# Reshaping a minibinder against a Ranavirus RNA polymerase subunit

The surface covered by this binder belonged to a DNA-directed RNA polymerase II subunit from Ranavirus. It ran from a largely helical stretch bearing phenylalanine and leucine side chains, past several prolines, to strands carrying a histidine and a tyrosine. A 63-residue minibinder lay across it, using its first strand, its first helix and the loop between them.

Target sequence: MDPKLVENVAAMLSSRGCGSPCELKFRTWQDLGHECVNPPQGYAIWYASCPVAAPFMKRFEPEPDAVNLLIYETSITFDAVKKLAAIDNLETFPAASFQFNLAKLIPRHVLWKRLNDPGYPKGAKFYPRLLVSDPACKYHGFRRGDLVHVHPHDVYVVI

Starting binder: MKVFQMDFTFPETEEESIKLGERMLREYAENNGESPDDYSVRVEILARYKGDIKSVRISIFKN

Predicted structure:
């Protein structure tokens, strides 16, 4: 695995408040790729070296009680994208998205409210919009309906 | 040739978008152990809403 990729994954997790930055360690995961042996609490991290297609999908079993990160090195089929998007505790990333420490490049994004939080403002639909597919949203794990402070701007609603 | 592309929805001004592109070019070249002069960056405004930028594409090309 690329050491820069490992470093940038750790930086993302640190930005999410997952404790102190630590050196993530990976071990061989069958013939599929690598799995993290020391993930932050509540996380499971998978690195696929094979194409994410039907054979992979038959063998991939996300941890049911964790936020699963699936990083794929090569390719992902359209059918696999659809099936993986239906899994609530799974986030997927192309390995190329970890060529950068995105936190160094973008403005500070701070989660303010989630959709079901007490005091969620009634006028939220009128805030400026931030797409849930935006790299900043993926980096921070924001969900639809989240209200996010984007410095030096004001509050955005994730859609 | 194009070696990297990423789309963003948070930059609201052309100046912010250009600065982001410049930072990404520099970081990309550094990560590859090469000079920024070996690469070019293109910043494209894909969409606007009420005059504000809503979507920006940043592309990096190897010269």
């Amino acid at each position: 695995m690329d050491p820069k990729l490992v470093e940038n994954v750790a930086a993302m997790l640190s930005s999410r408040g997952c404790g102190s930055p630590c050196e993530l360690k990976f071990r061989t995961w069958q013939d599929l790729g690598h799995e993290c042996v020391n993930p932050p609490q509540g996380y499971a991290i998978w690195y696929a070296s094979c194409p994410v297609a039907a054979p992979f999908m038959k063998r991939f079993e996300p941890e049911p009680d964790a936020v699963n990160l699936l990083i794929y090195e090569t390719s992902i089929t359209f059918d696999a994208v659809k099936k993986l998007a239906a899994i609530d505790n799974l986030e997927t990333f192309p390995a190329a998205s970890f060529q950068f420490n995105l936190a160094k490049l973008i403005p500070r994004h701070v989660l303010w409210k989630r959709l079901n939080d007490p005091g969620y403002p009634k006028g939220a639909k009128f805030y400026p919009r931030l797409l849930v597919s935006d790299p900043a949203c993926k980096y921070h794990g924001f969900r639809r309906g989240d209200l996010v402070h984007v410095h030096p701007h004001d509050v955005y609603v994730v859609i | 040739m194009k070696v990297f592309q990423m789309d963003f929805t948070f930059p609201e001004t052309e100046e912010e978008s250009i600065k982001l592109g410049e930072r990404m070019l520099r970081e990309y070249a550094e990560n590859n152990g090469e000079s920024p002069d070996d690469y070019s960056v293109r910043v494209e405004i894909l969409a606007r809403y009420k005059g504000d930028i809503k979507s920006v594409r940043i592309s990096i090309f190897k010269n």

Every structure and outcome here was computed, and none was measured. In each trial, a script made a mutation in the best design so far, called the template.

## The helix end and the first strand

Trial 1 made N31S, toward the end of the binder's helix, where Asn31 hydrogen-bonded to the backbone of the target's Gln99. With N31S in place, the binder was predicted to match the template, which stayed as it was. Ser31 turned to the target's Lys4, touching it and forming a backbone hydrogen bond. One polar contact may simply have compensated for another.

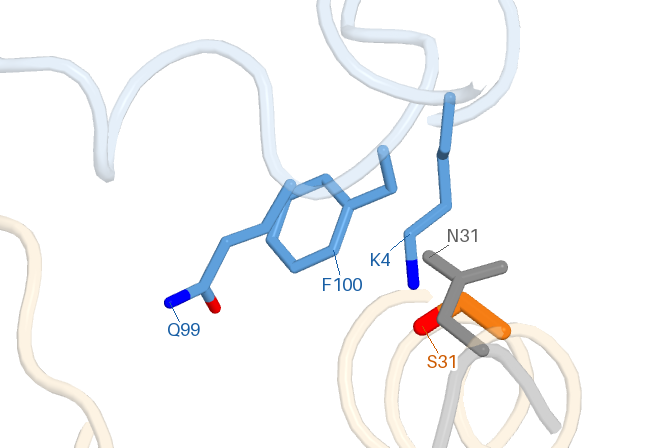
N31S beside the target's Lys4, Gln99 and Phe100, with the old side chain in gray, the new one in orange and target residues in blue. Only one of the repeated predictions is pictured each time, with dashes for its possible hydrogen bonds; the text follows the consensus of the predictions, so the two can differ.

Trial 2 made F8D in the first strand, where the binder's Phe8 rested against the target's Leu102 and Pro135. The computed outcome was a far looser binder, and the mutation was dropped. The variant could not be placed on the target with confidence. A likely cause was the cost of stripping water from a charged aspartate among nonpolar neighbors.

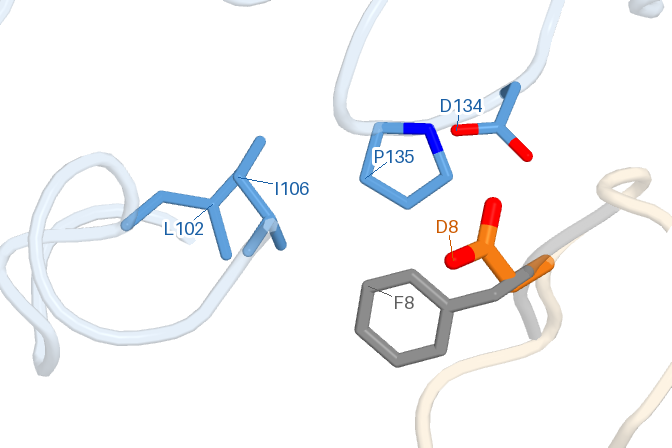
F8D laid onto the earlier design's pose, near the target's Leu102, Ile106, Asp134 and Pro135.

Trial 3 made M6W on the same strand, replacing a methionine that touched the target's Pro135. When M6W went into the binder, predicted affinity rose sharply, and this variant became the template. Trp6 kept that contact and also reached the target's Ser97, Phe100 and Leu102. Nearby, the binder's Phe4 traded the target's Gln99 for Ala96 and Ser97. The broad indole ring probably spanned a mostly hydrophobic patch that the slender methionine had only partly covered.

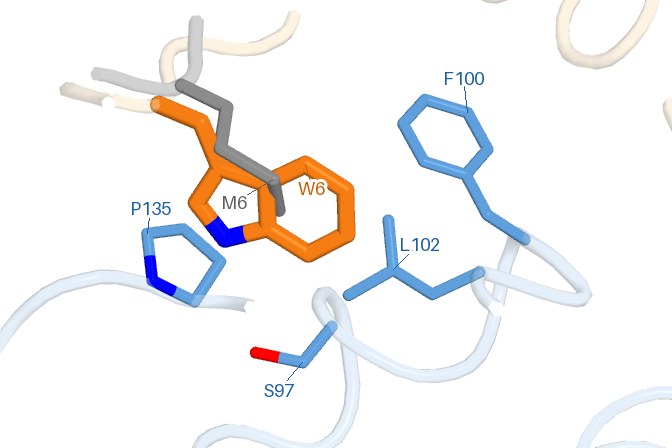
M6W among the target's Ser97, Phe100, Leu102 and Pro135.

## The loop and the start of the strand

Trial 4 made F10S in the binder's loop. Phe10 lay against the target's Ile106, Pro107, His109, Ala136 and Val150, and made a backbone hydrogen bond to its Tyr156. In the prediction, F10S left the binder on par with the template, and it was not kept. Ser10 only grazed the target's Leu130 and Asp134, and the binder's Glu12 and Glu16 lost contacts around the target's His153 and Tyr156. Meanwhile, binder Pro11 met target Tyr156, and binder Asn32 hydrogen-bonded to target Gln99. These gains may have helped, but they did not fully explain why so much could be lost without penalty.

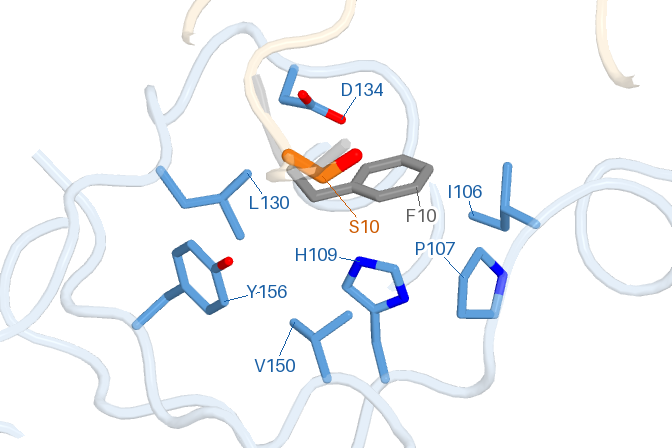
F10S with target residues including Ile106, Pro107, Leu130, Asp134 and Tyr156.

Trial 5 made F4I near the start of the strand, where the binder's Phe4 covered the target's Ala96, Ser97 and Phe100. In modelled binding, the variant was severely impaired, and it was discarded. Of those partners, Ile4 reached only Phe100. Isoleucine is also hydrophobic, so the loss suggested that this site needed a particular shape as well.

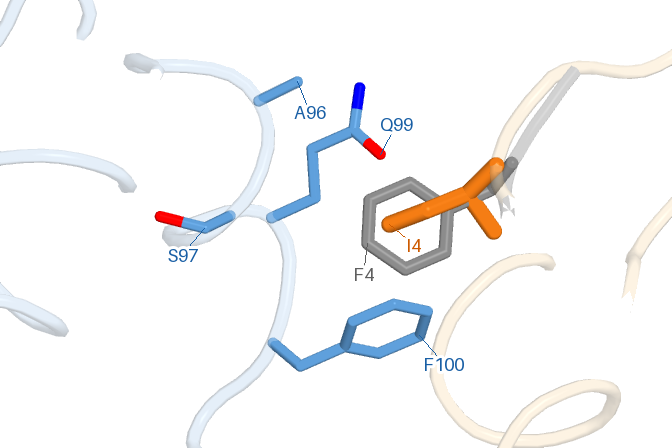
F4I beside the target's Ala96, Ser97, Gln99 and Phe100.

Trial 6 made F4H, offering the same target residues a smaller, more polar ring. The variant lost predicted affinity, so the template kept Phe4. His4 likewise touched only the target's Phe100, yet the penalty was milder than with isoleucine. The contacts did not explain that difference, though a flat ring may have imitated phenylalanine better than a branched chain did.

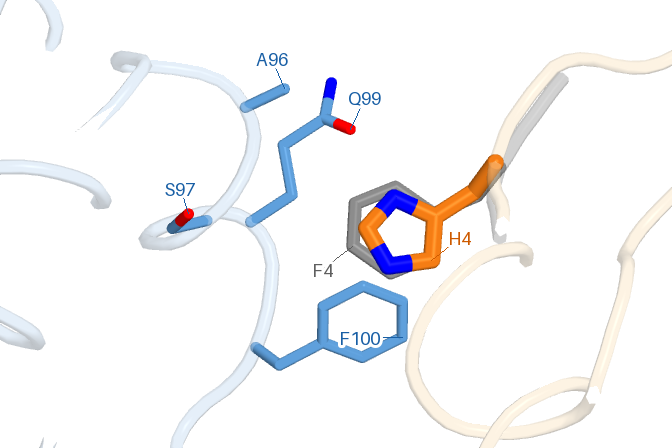
F4H beside the target's Ala96, Ser97, Gln99 and Phe100.

## The middle of the helix and its neighboring strand

Trial 7 made R23Y. The binder's Arg23 leaned on the target's Leu105 and hydrogen-bonded to its backbone. With R23Y in place, the binder was predicted to underperform the template, and arginine stayed. Tyr23 still touched that leucine but made no hydrogen bond to it. The salt bridge from binder Glu27 to target Lys104 also vanished, as did the contact from binder Phe10 to target Ala136. Arginine's flexible stem and polar tip probably let it pack and bond at once, which a rigid ring did less easily.

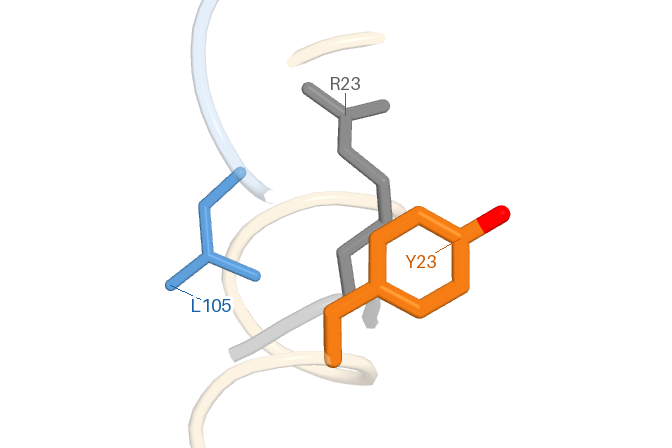
R23Y next to the target's Leu105.

Trial 8 made D7A, at a binder aspartate that only brushed the target's Asp134 and Pro135. Computed binding came out level with the template, which was retained. Ala7 brushed the same pair. Side chains alternate sides along a strand, so this one probably pointed away from the face used by its two neighbors.

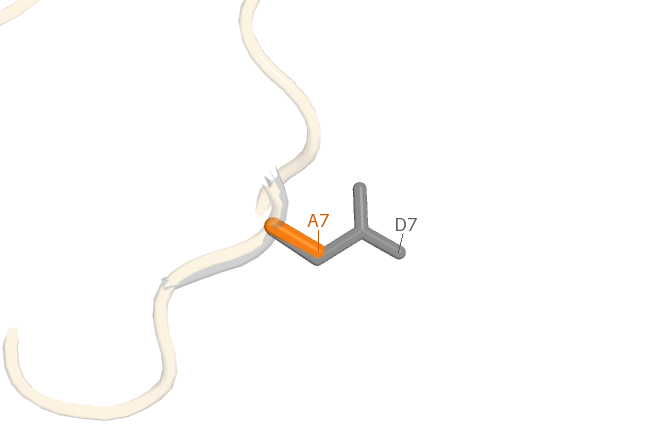
D7A on the binder, with no target residue close enough to be drawn.

Trial 9 made W6T, replacing the binder's tryptophan across the target's Ser97, Phe100, Leu102 and Pro135. When threonine went in, predicted affinity fell steeply, and Trp6 was kept. Thr6 made only glancing contact with the target's Pro135. The binder's Phe4 also lost target Ala96 and Ser97, and its Tyr28 lost target Gln99. This largely mirrored trial 3, suggesting that the large ring both covered its own patch and helped seat its neighbors.

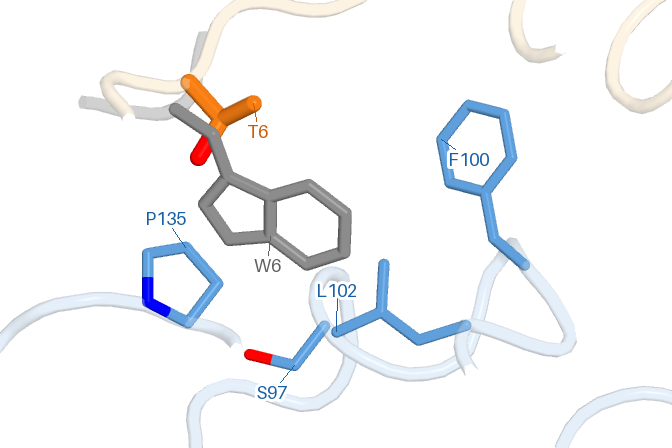
W6T among the target's Ser97, Phe100, Leu102 and Pro135.

## Around the target's Phe100

Trial 10 made E27I in the helix. The binder's Glu27 touched the target's Phe100, hydrogen-bonded to the backbone of its Asn101 and formed a salt bridge with its Lys104. E27I gave a better predicted binder and was carried forward in the template. Ile27 gave up both polar links and settled against the target's Phe100 and Leu105. In the loop, binder Pro11 gained target Tyr156, while binder Phe10 lost target Pro107, His109 and Ala136. Surface salt bridges compete with water and often contribute little, so covering nonpolar side chains was plausibly the better trade.

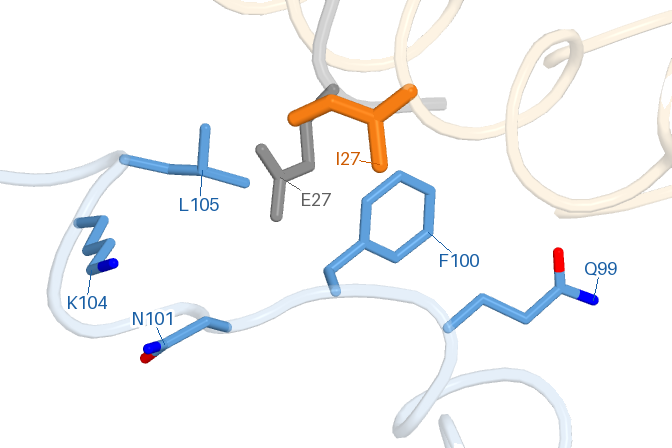
E27I with the target's Gln99, Phe100, Asn101, Lys104 and Leu105.

Trial 11 made I27H, replacing the isoleucine that now lay against the target's Phe100 and Leu105. In terms of predicted binding, the variant was impaired, and Ile27 remained. His27 kept both partners and restored the hydrogen bond to the target's Asn101 backbone. The loop changes of trial 10 were reversed, and binder Asn31 lost touch with target Lys4. The recovered bond apparently did not repay the cost of setting a polar ring against nonpolar side chains.

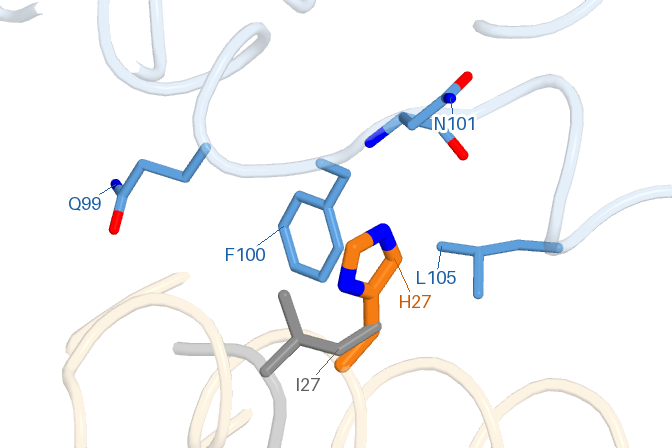
I27H with the target's Gln99, Phe100, Asn101 and Leu105.

Trial 12 made Y28I, where the binder's Tyr28 rested on the target's Gln99 and Phe100. The variant roughly kept its predicted affinity, and the template did not change. Of that pair, Ile28 held only Phe100. Binder Phe10 gained target Val150 and Tyr156, while binder Pro11 and Asn31 lost target Tyr156 and Lys4, respectively. A nonpolar contact with the target's phenylalanine seemed sufficient here, with or without a ring.

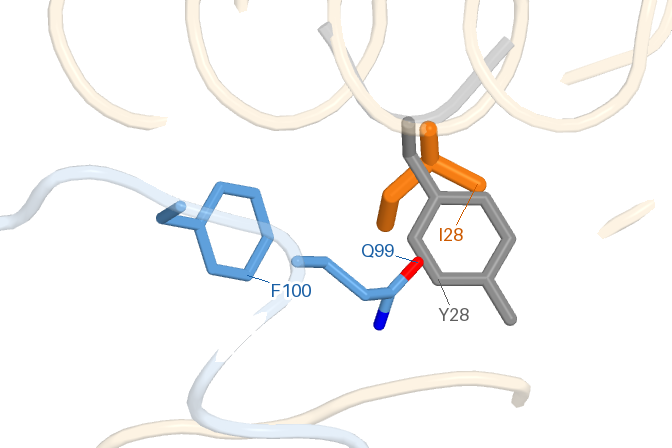
Y28I beside the target's Gln99 and Phe100.

Trial 13 made F4M, putting a flexible chain where the binder's ring met the target's Ala96, Ser97 and Phe100. With F4M in place, modelled binding fell far short of the template, and the mutation was rejected. Met4 touched only the target's Ala96, although binder Phe8 gained target Ile106. Methionine and isoleucine had each held a different part of this site, which suggested that phenylalanine had the breadth to span it.

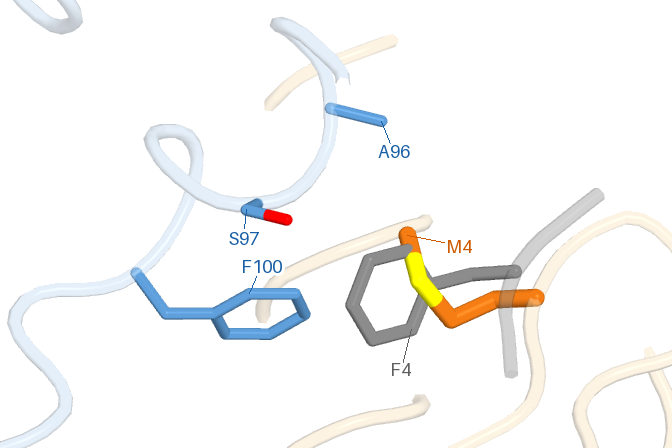
F4M beside the target's Ala96, Ser97 and Phe100.

## Along the binder's strands

Trial 14 made F8L, returning to the binder's ring against the target's Leu102 and Pro135. The predicted outcome was a tighter binder, which became the template. Leu8 touched only the proline. Next door, binder Thr9 gained target Leu130 and Tyr156 while giving up its contact and hydrogen bond with target Leu131. Binder Phe10 regained target Pro107, and binder Phe4 lost target Ser97. A smaller side chain may have let the strand settle differently while preserving the nonpolar character that aspartate had removed.

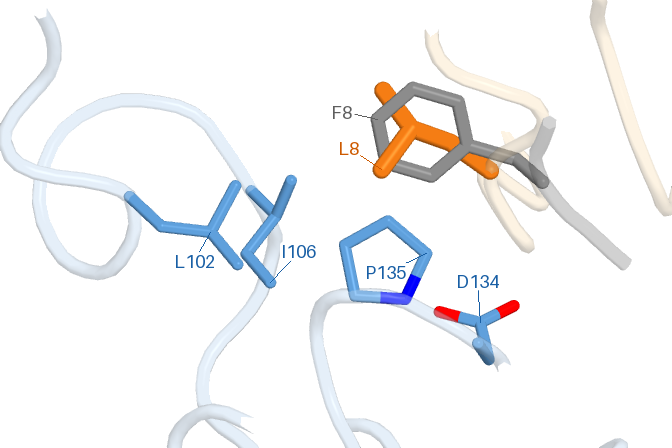
F8L near the target's Leu102, Ile106, Asp134 and Pro135.

Trial 15 made S40T in the binder's second strand, where Ser40 had no lasting contact with the target. When S40T went in, computed affinity held, and the template stayed the same. Thr40 made no consistent contact either, so its extra methyl group presumably had nothing on the target to act on.

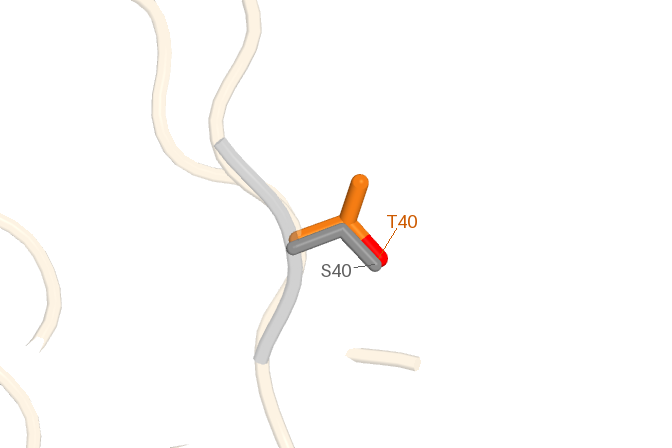
S40T on the binder, with no target residue near enough to be shown.

## Across the loop, helix and strands

Trial 16 made E12F in the loop, where the binder's Glu12 touched the target's Pro107 and hydrogen-bonded to its His153. E12F yielded a far poorer predicted binder and was set aside. Phe12 kept the proline contact but could not make the bond. Binder Pro11 also lost target Val150 and its backbone hydrogen bond to target His153, and binder Thr9 lost target Tyr156. Since Glu12 had shed contacts harmlessly in trial 4, the damage probably reflected a wider disturbance of the loop in this template.

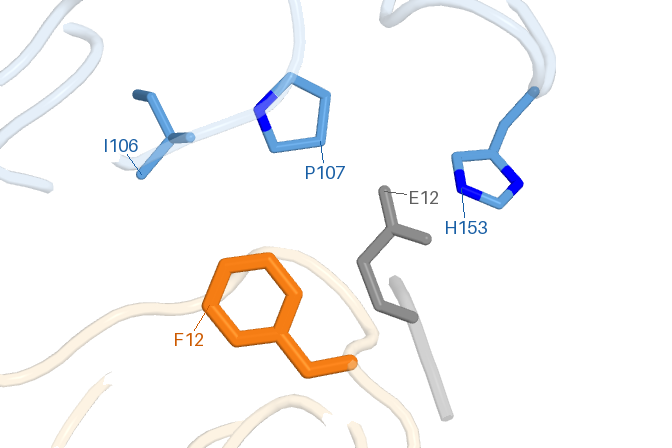
E12F near the target's Ile106, Pro107 and His153.

Trial 17 made L20Y in the helix, where the binder's Leu20 sat against the target's Leu105. Predicted binding was badly impaired, and leucine was retained. No reliable arrangement of the complex emerged, leaving no new contacts to inspect. Tyrosine may have been too bulky for this spot, or its hydroxyl may have lacked a partner.

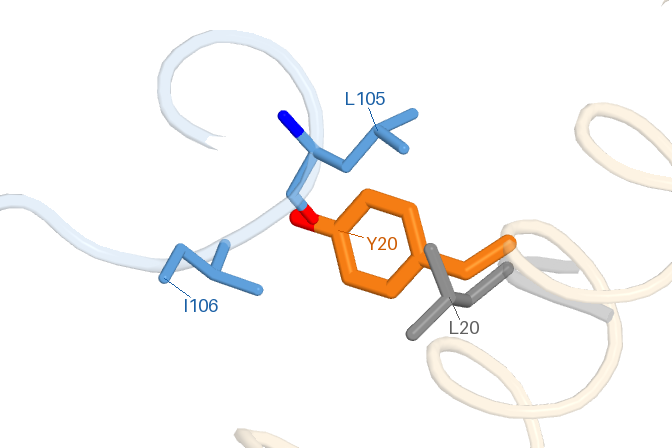
L20Y laid onto the earlier design's pose, beside the target's Leu105 and Ile106.

Trial 18 made W6R, at the binder's contact with the target's Ser97, Phe100, Leu102 and Pro135. The variant lost a great deal of predicted affinity, so tryptophan stayed. Its position on the target was again uncertain. Arginine had the reach that threonine lacked, but its charge and narrow stem probably suited this largely nonpolar patch poorly.

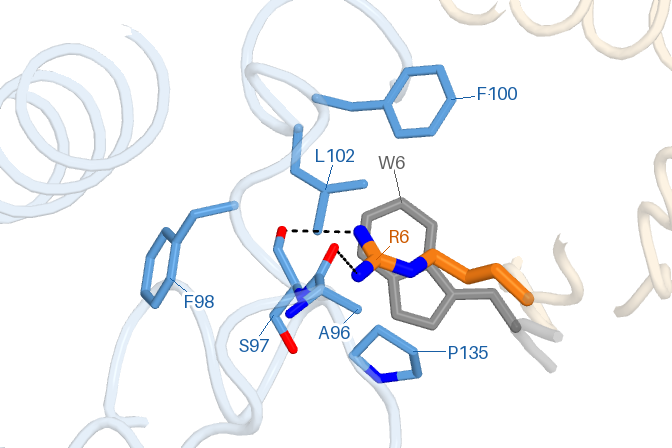
W6R with target residues including Ser97, Phe100, Leu102 and Pro135.

Trial 19 made Y49F in the second strand, where the binder's Tyr49 lay against the target's Pro128. With Y49F in place, the binder was expected to match the template, and the mutation was not adopted. Phe49 kept the same contact, suggesting that the ring did the packing and the hydroxyl added little.

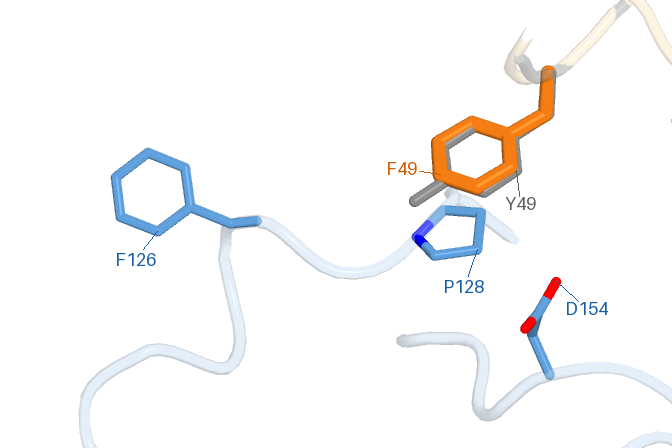
Y49F near the target's Phe126, Pro128 and Asp154.

## The whole interface

The best design was M6W+F8L+E27I, predicted to bind far better than the starting design.

Final binder: MKVFQWDLTFPETEEESIKLGERMLRIYAENNGESPDDYSVRVEILARYKGDIKSVRISIFKN

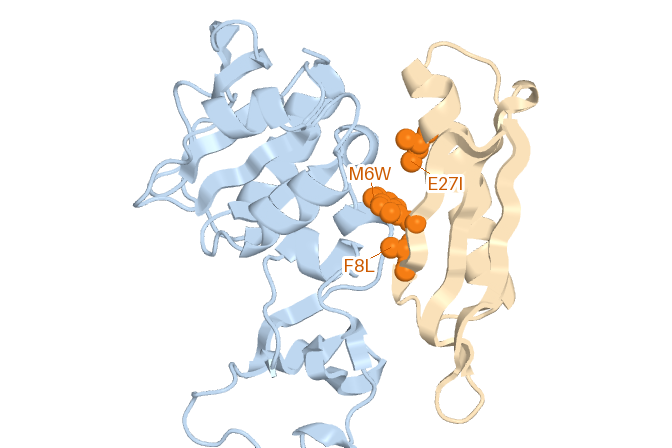
The whole final complex, with the target in pale blue, the binder in pale orange and the side chains changed by M6W+F8L+E27I as orange spheres.

Above all, the predictions favored well-fitted nonpolar cover for the target's Phe100, Leu102, Leu105 and Pro135. On the binder's strand, that meant a flat hydrophobic ring at Phe4, a broad one at Trp6 and a smaller aliphatic side chain at Leu8. On its helix, they favored the nonpolar Leu20 and Ile27. Polar side chains were preferred to the aromatic replacements tried at the binder's Arg23, which reached the target's backbone, and Glu12, which bonded to the target's His153.

The binder's positions 7, 10, 28, 31, 40 and 49 each tolerated the one substitution tried, so extensive contact did not always signal importance. The predictions argued against arginine or a small side chain at binder position 6, a negative charge at 8, and branched, flexible or polar substitutes at 4. Extra aromatic bulk was favored at position 6, where there seemed to be a patch to fill, but was something to avoid at 12, 20 and 23.